The surface this nanobody covered on ribonuclease P protein component 2, from Thermoprotei, was mostly helical, with a stretch of loop and strand at one edge. It mixed greasy side chains with charged and polar ones. Every effect on binding described here, like every structure, came from a predictive model, and none from a laboratory test.

The target: MKKIKERKRYLIFKIVGNIEIDKKELDSKISAVIKRLYGIQGLVHSGYKLMVYNRHTKTGIIRCNHKDLDLVRSSLLFLPNVINSGDVNVITIKTSGTLSKAMKSLEKT

The starting nanobody: QVQLVESGGGLVQAGGSLRLSCAASGSTSRIGVTGWYRQAPGKERELVAAIRISSGDTYYADSVKGRFTISRDNAKNTVYLQMNSLKPEDTAVYYCAAMLRGSLPLYWGQGTQVTVSS

Modelled complex:
Amino acid sequence: MKKIKERKRYLIFKIVGNIEIDKKELDSKISAVIKRLYGIQGLVHSGYKLMVYNRHTKTGIIRCNHKDLDLVRSSLLFLPNVINSGDVNVITIKTSGTLSKAMKSLEKT
Amino acid sequence: QVQLVESGGGLVQAGGSLRLSCAASGSTSRIGVTGWYRQAPGKERELVAAIRISSGDTYYADSVKGRFTISRDNAKNTVYLQMNSLKPEDTAVYYCAAMLRGSLPLYWGQGTQVTVSS
């Protein structure tokens, strides 16, 4: 059976709180949370990718397969625990079906 | 070191309700997120709801949205799962799990059986 490429979704998020973190470290922490919650197979099959992250505004875009939005949302709830800042939270601003629309939304924030 | 004890499981008819409790003891001030997982026979354990203790922010799996509510009582170090409009497919062992700040491993309770009859 041939696999059809999964549709993607783009989740725009913001980190709220006093923390300094770059894209590489953030990607590592998000990946670690996904692996902890859903295993290596969950990480691989979710289509997870940290597309962009602006460390000054603390906003970014996560790609995943459309069926795995729950995997990303749940992982972002746990994320503050592993970036180890006291009053840090991660909020979802919106989701979109294309990277272009997600990028436009990120620029407005 | 954290210990979690679930209670409130049982047998209920479809359409009914149950409230699960997860009482935490030990280093409870270090708990950052508490979640409820369930595991039905022959299936993998799945996260159904979670709450970030400091903010009260919640997550719900799509299969339980609108029917389940997670809440907390910080004075009692207890997290609740109110399960309404129960369906036979909600039948599972329900586990409480906690993630501590700065720590990736989860602490698990022993589980409580929920059985929903048609």

Residues are numbered sequentially along each chain, without an antibody numbering scheme. The nanobody's CDR1 and CDR2 loops met the target around Leu77 and Phe78, with CDR2 extending to Asp70, Arg73 and Ser74 on one side and Asn89 on the other. CDR3 ran past the target's Asn81 to its Ala32, Val33 and Arg36. Each variant was made from, and compared with, the best design so far, called the working design. Mutations always refer to the nanobody.

## Asparagine at 102

The first variant had asparagine in place of Gly102, a CDR3 residue joined to the target's Asn81 by a hydrogen bond between their backbones. Predicted affinity was lower, and glycine stayed. Asn102 kept that bond while also packing against and hydrogen bonding to the target's Asn84. The extra contacts did not explain the loss, though the loop may have needed glycine's freedom to bend.

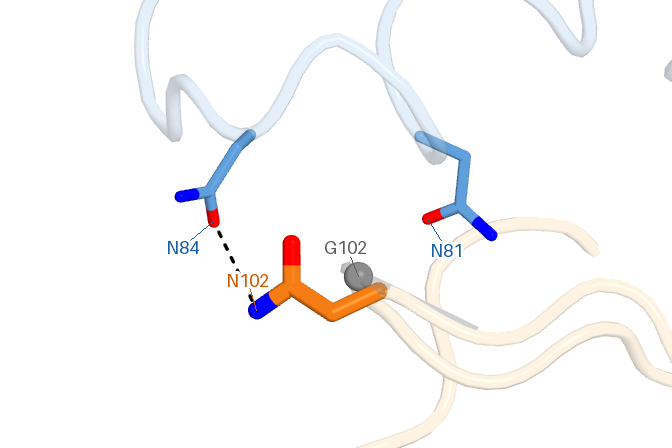
Asparagine in place of Gly102, with the old side chain in gray, the new in orange and the target's Asn81 and Asn84 in blue. Each close-up shows one of several predicted models, with close polar atoms joined by dashes; the discussion ignores those that don't recur across predictions.

## Leucine at 32, tyrosine at 106

Two mutations came together: leucine in place of Gly32 in CDR1, and tyrosine in place of Leu106 in CDR3. The old residues only grazed the target's Asn81 and Leu37, respectively. The pair was far inferior by the score and was dropped. The model could not place this nanobody with confidence. Both mutations added bulk, but neither could be blamed individually.

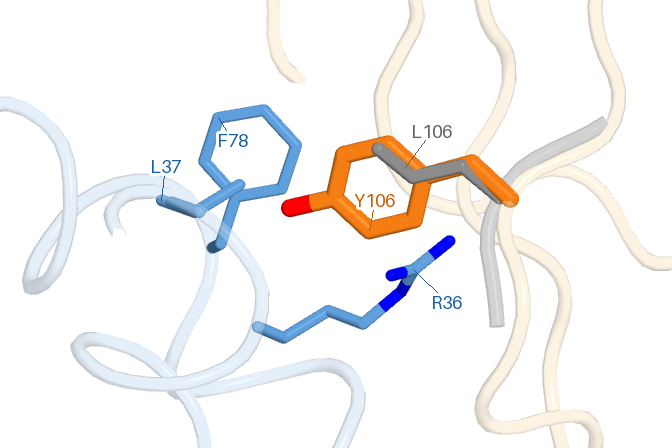
Tyrosine in place of Leu106, laid onto the earlier design's pose near the target's Arg36, Leu37 and Phe78.

## Tyrosine at 104

Leu104, in CDR3, nestled against the target's Ala32, Val33, Arg36 and Val82. Tyrosine in its place was predicted to destabilize the complex, so leucine remained. The ring kept three of those partners but traded packing on Arg36 for a hydrogen bond from its own backbone. This largely greasy patch probably fitted a branched aliphatic side chain better than a long, flat one.

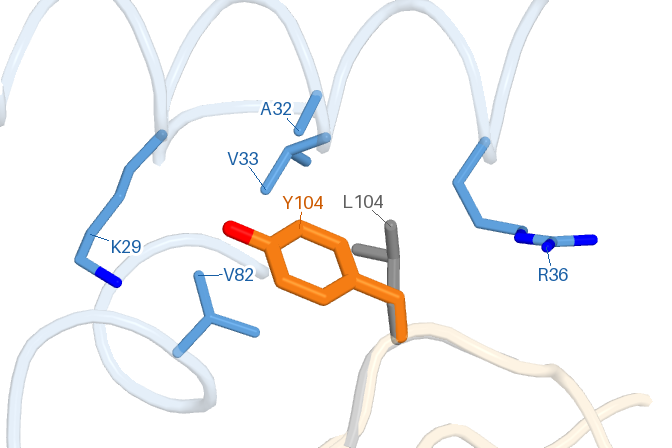
Tyrosine in place of Leu104, beside the target's Ala32, Val33, Arg36 and Val82.

## Proline at 104

Next came proline in place of Leu104, on the same patch. Predicted affinity was much lower, and the mutation was discarded. No reliable pose emerged. Proline has a short reach, restricts the backbone and lacks an amide hydrogen, any of which could have upset this part of CDR3.

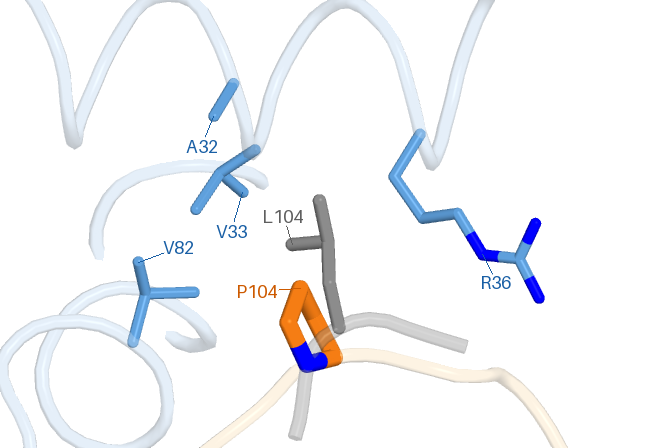
Proline in place of Leu104, with the target's Ala32, Val33, Arg36 and Val82.

## Tyrosine at 105

One step along CDR3, tyrosine went in place of Pro105, which only brushed the target's Arg36. This variant was superior by the score and became the working design. Tyr105 made equally little contact with Arg36, so the interface offered no clear explanation. A change in loop flexibility was one possibility.

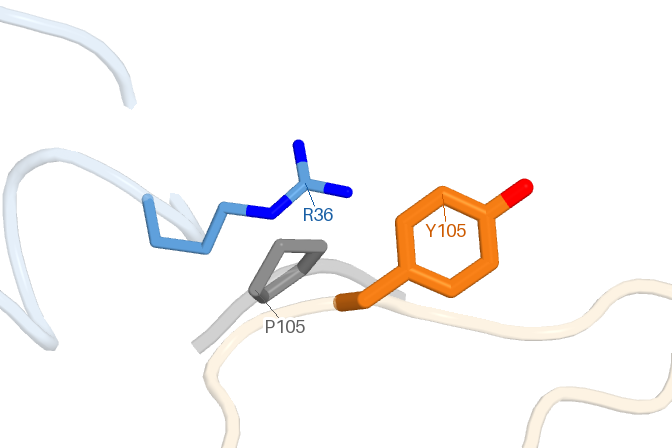
Tyrosine in place of Pro105, near the target's Arg36.

## Phenylalanine at 59

In CDR2, Tyr59 lay against the target's Asp70, Arg73 and Ser74. Phenylalanine in its place, which removed only a hydroxyl group, was predicted to stabilize the complex and was carried forward. The ring kept the same partners, and the backbone of the nanobody's Leu100 gained a hydrogen bond to the target's Asn81. The hydroxyl had shown no hydrogen bond to the target, so losing it may have spared the cost of burying an unpaired polar group.

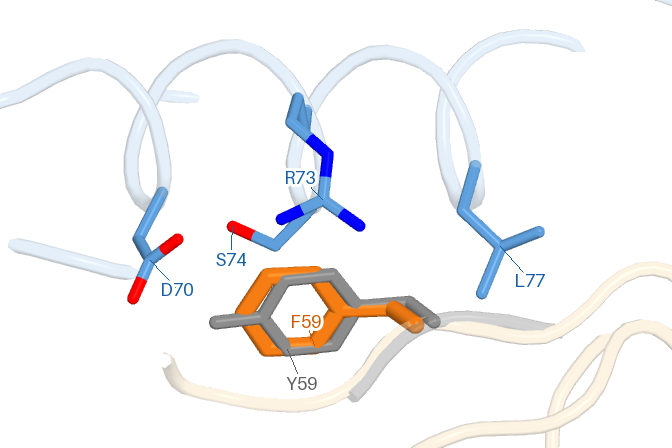
Phenylalanine in place of Tyr59, beside the target's Asp70, Arg73, Ser74 and Leu77.

## Aspartate at 59

Aspartate in place of Phe59 put a negative charge where the ring had covered the target's Asp70, Arg73 and Ser74. The variant was far inferior by the score, and phenylalanine stayed. Asp59 formed a salt bridge with Arg73 and a hydrogen bond to the backbone of Ser74, but stopped packing on Asp70 and Ser74. Those polar bonds apparently could not replace a broad ring, and the negative charge of nearby Asp70 may have added to the cost.

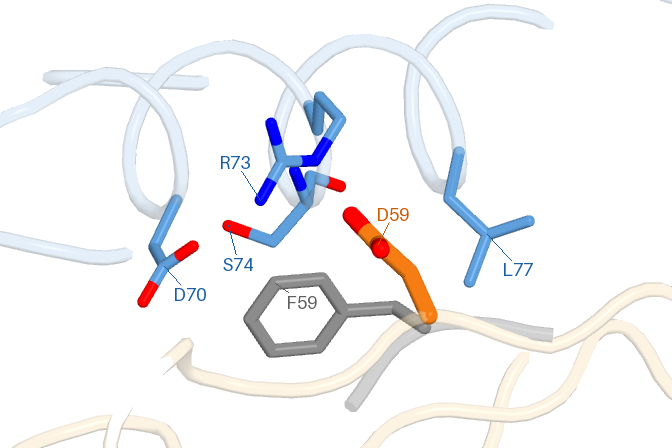
Aspartate in place of Phe59, with the target's Asp70, Arg73, Ser74 and Leu77.

## Valine at 59

With valine in place of Phe59, the side chain on that same helical face was small and greasy. Predicted affinity was far lower, leaving the working design unchanged. Val59 touched the target's Arg73, Ser74 and Leu77 but no longer Asp70. Other contacts shifted too: the nanobody's Ala50 left the target's Phe78, while its framework residues Tyr37 and Leu47 made new contacts. Hydrophobicity alone seemed insufficient without the ring's size and shape.

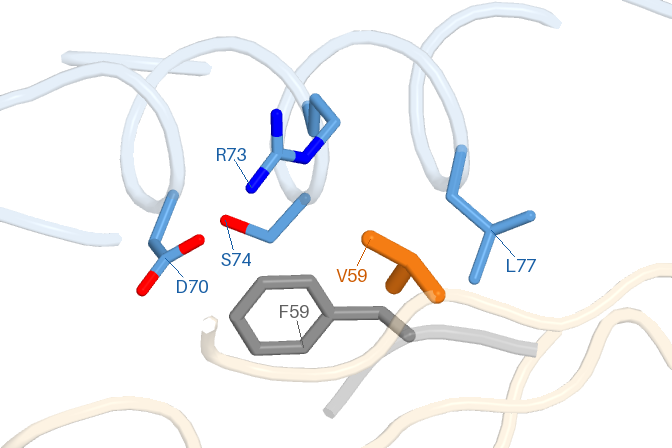
Valine in place of Phe59, near the target's Asp70, Arg73, Ser74 and Leu77.

## Glycine at 52

Arg52, in CDR2, packed along the target's Leu77 and Pro80 and hydrogen bonded to the backbone of Leu77. Glycine in its place was predicted to destabilize the complex severely and was not kept. Gly52 scarcely reached Leu77. Arginine had likely served twice over, with its long stem covering greasy surface and its tip supplying a polar bond.

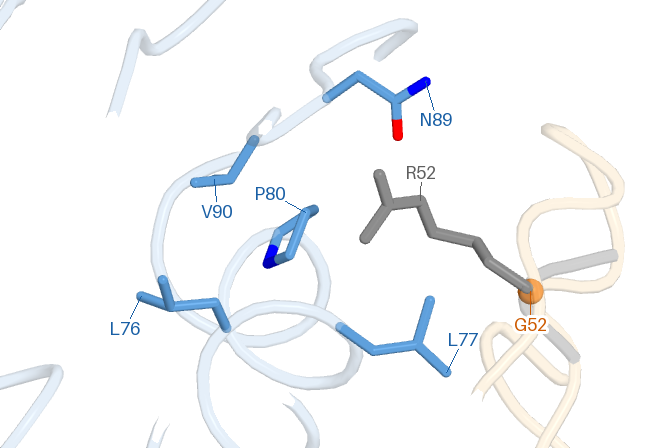
Glycine in place of Arg52, with the target's Leu77, Pro80 and Asn89.

## Tyrosine at 33, glutamate at 57

This variant combined tyrosine in place of Val33, which rested on the target's Phe78, with glutamate in place of Asp57, which hydrogen bonded to the target's Asn89. It was far inferior by the score and was set aside. Tyr33 spread over the target's Leu77, Phe78 and Asn81 and bonded to the backbone of Leu77, while Glu57 left Asn89 to pack on Leu77. The nanobody's Arg52 lost its hold on Leu77, perhaps crowded out, though either mutation could have been responsible.

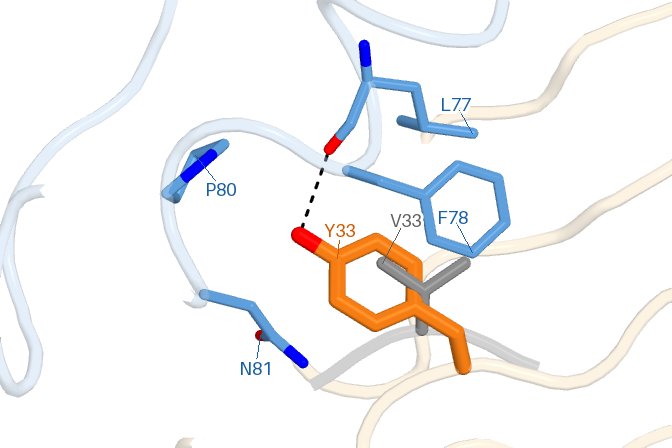
Tyrosine in place of the nanobody's Val33, beside the target's Leu77, Phe78, Pro80 and Asn81.

## Aspartate at 105

Aspartate went in place of Tyr105, which lay at the fringe of the target's Arg36. Predicted affinity was about the same, and the working design kept tyrosine. Despite their opposite charges, Asp105 formed no salt bridge with Arg36 and hardly met it. The earlier gain at this position therefore probably had not depended on an aromatic ring.

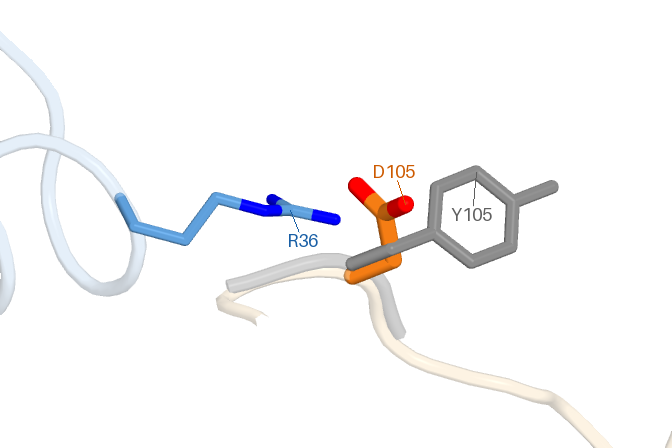
Aspartate in place of Tyr105, near the target's Arg36.

## Arginine at 55, lysine at 59

Two positive charges entered CDR2: arginine in place of Ser55, which skimmed the target's Asn89, and lysine in place of Phe59, the ring on its Asp70, Arg73 and Ser74. Together they were predicted to destabilize the complex greatly, and neither was retained. Arg55 only grazed the target's Asp87, Lys59 moved over to Leu77, and the nanobody's Arg52 came away from Leu77 and Pro80. Losing the ring was a plausible cause, as was repulsion from Arg73, but the two mutations were not separated.

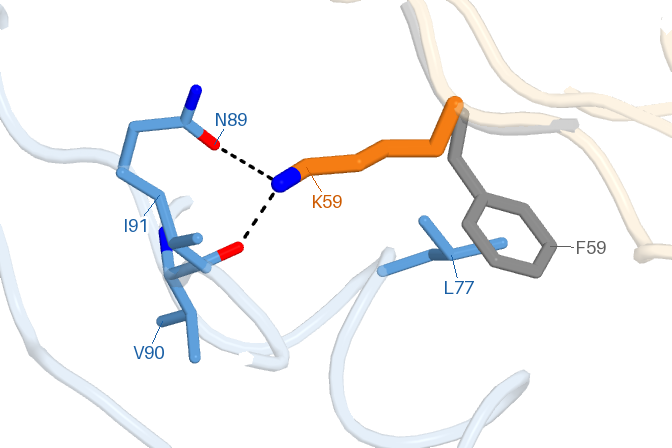
Lysine in place of Phe59, with the old binder laid onto the new pose near the target's Leu77, Asn89, Val90 and Ile91.

## Threonine at 33, proline at 105

Here threonine in place of Val33, the CDR1 residue on the target's Phe78, came with proline in place of Tyr105, restoring the original residue near the target's Arg36. Predicted affinity was higher, and this became the working design.

Thr33 kept the Phe78 contact, added packing on Leu77, and hydrogen bonded to both Asn81 and the backbone of Leu77. Pro105 remained peripheral, and the backbones of the nanobody's Met99, Leu100 and Leu104 lost hydrogen bonds to the target. Threonine offers a hydroxyl in a valine-sized side chain, which plausibly suited this partly polar spot. Since proline had earlier trailed tyrosine, threonine was the likelier source of the gain, although it was never tried alone.

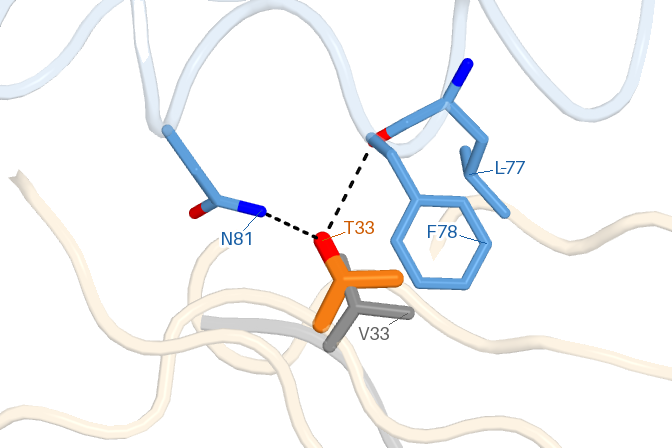
Threonine in place of the nanobody's Val33, with the target's Leu77, Phe78 and Asn81.

## Isoleucine at 52

By now Arg52 hydrogen bonded to the target's Asn89 while still lying along Leu77 and Pro80. With isoleucine in its place, the variant was far inferior by the score, so arginine stayed. Ile52 packed only on Leu77, and the nanobody's Thr33 lost both its packing and its hydrogen bond there. As with glycine, the position seemed to miss arginine's reach and polar tip.

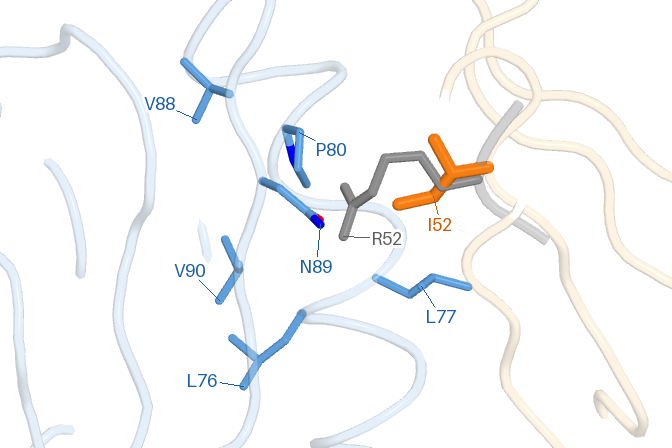
Isoleucine in place of Arg52, near the target's Leu77, Pro80 and Asn89.

## Lysine at 33, tyrosine at 104

Lysine in place of Thr33 was paired with tyrosine in place of Leu104. The threonine had met the target's Leu77, Phe78 and Asn81, and the leucine its Ala32, Val33, Arg36 and Val82. Predicted affinity was much lower, and both mutations were left behind. The model found no trustworthy arrangement for the complex. Tyr104 had already been unfavorable alone, and a long, charged lysine on greasy surface may have compounded the problem.

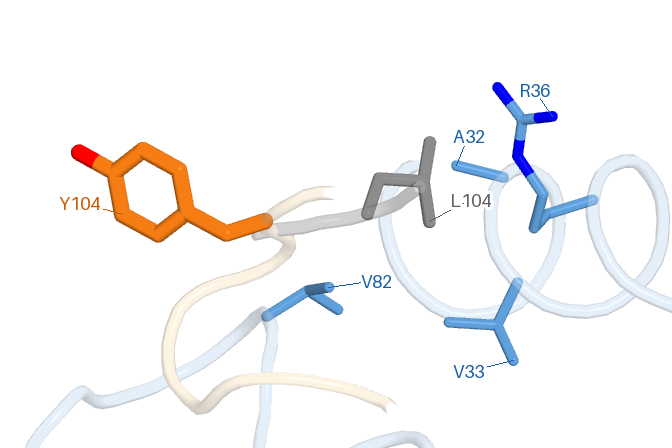
Tyrosine in place of Leu104, laid onto the earlier design's pose beside the target's Ala32, Val33, Arg36 and Val82.

## Serine at 50, isoleucine at 100

In CDR2, serine went in place of Ala50, which packed on the target's Phe78. In CDR3, isoleucine went in place of Leu100, which lightly touched the target's Asn81. The combination was predicted to destabilize the complex sharply and was not adopted. Contacts at both positions were unchanged and gave no explanation. A hydroxyl against the Phe78 ring, or a side chain branching closer to the CDR3 backbone, might have been costly.

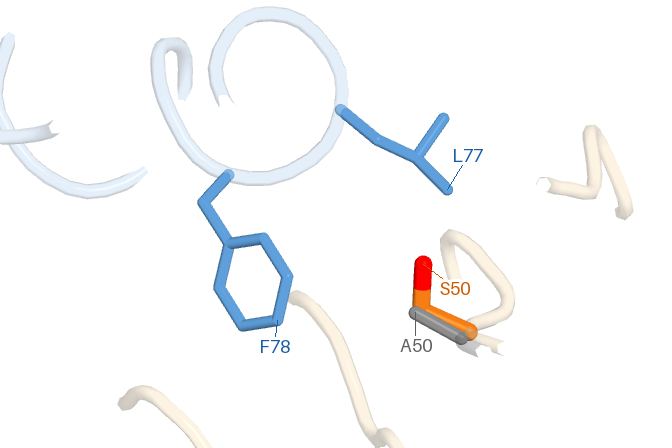
Serine in place of Ala50, beside the target's Leu77 and Phe78.

## Phenylalanine at 33

Phenylalanine in place of Thr33 removed the hydroxyl that bonded to the target's Asn81 and the backbone of Leu77. By the score it was far inferior, and threonine remained. Phe33 packed on the target's Leu77, Phe78 and Asn81 but made neither hydrogen bond, and the nanobody's Arg52 stopped packing on Leu77. That displacement echoed the variant with Tyr33, suggesting too little room for a ring.

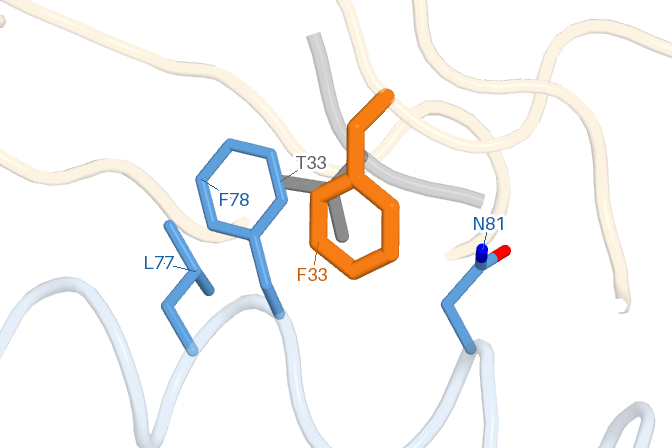
Phenylalanine in place of Thr33, with the target's Leu77, Phe78 and Asn81.

## Glutamine at 101

Arg101, in CDR3, hydrogen bonded to the backbone of the target's Ser85. Glutamine in its place left predicted affinity essentially unchanged, and arginine was retained. Gln101 lost that bond and only brushed the target's Asn81, implying that this contact at the rim contributed little.

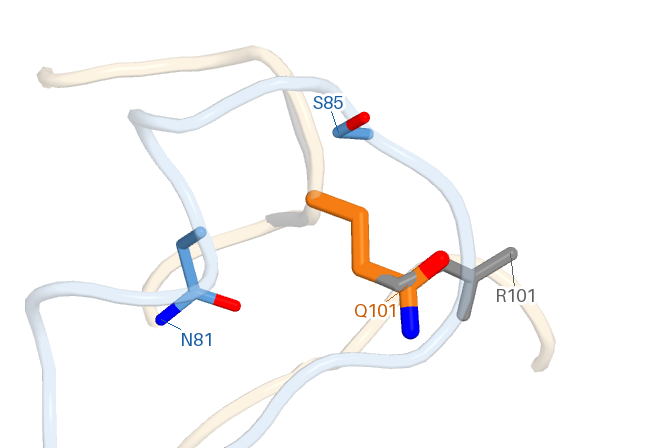
Glutamine in place of Arg101, near the target's Asn81 and Ser85.

## What this surface asked for

The best design overall differed from the start only by threonine in place of Val33 and phenylalanine in place of Tyr59. Its predicted affinity was much higher, and its interface was modelled with confidence.

The final nanobody: QVQLVESGGGLVQAGGSLRLSCAASGSTSRIGTTGWYRQAPGKERELVAAIRISSGDTFYADSVKGRFTISRDNAKNTVYLQMNSLKPEDTAVYYCAAMLRGSLPLYWGQGTQVTVSS

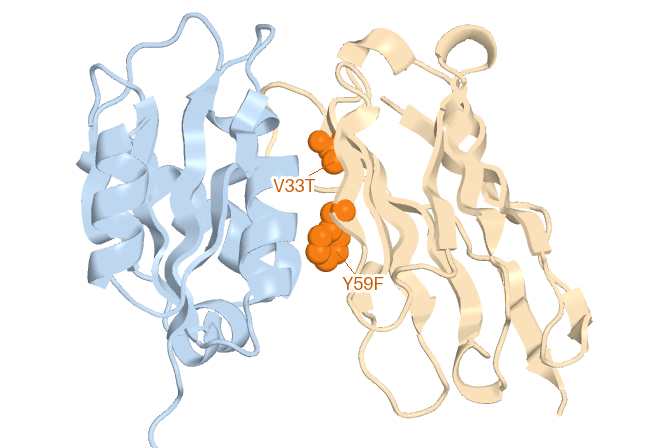
The final complex, with the target in pale blue, the binder in pale orange and the side chains that differ from the start as orange spheres.

The predictions favored a nanobody built around the target's Leu77, Phe78 and Asn81. That meant a small side chain able to hydrogen bond at nanobody position 33, such as threonine, with a long arginine at 52 running over the target's Leu77 and Pro80. On one flank they preferred phenylalanine at 59, covering the target's Asp70, Arg73 and Ser74. On the other they preferred leucine at 104, against the target's Ala32, Val33, Arg36 and Val82. Glycine was favored at 102, and Ala50 was best left alone, though the evidence there came from a paired mutation. Positions 101 and 105 were more forgiving.

The predictions argued against bulk at 33, shorter side chains at 52, small or charged replacements for the ring at 59, and tyrosine or proline at 104. A new salt bridge or hydrogen bond was not enough when it came at the expense of well-fitted packing.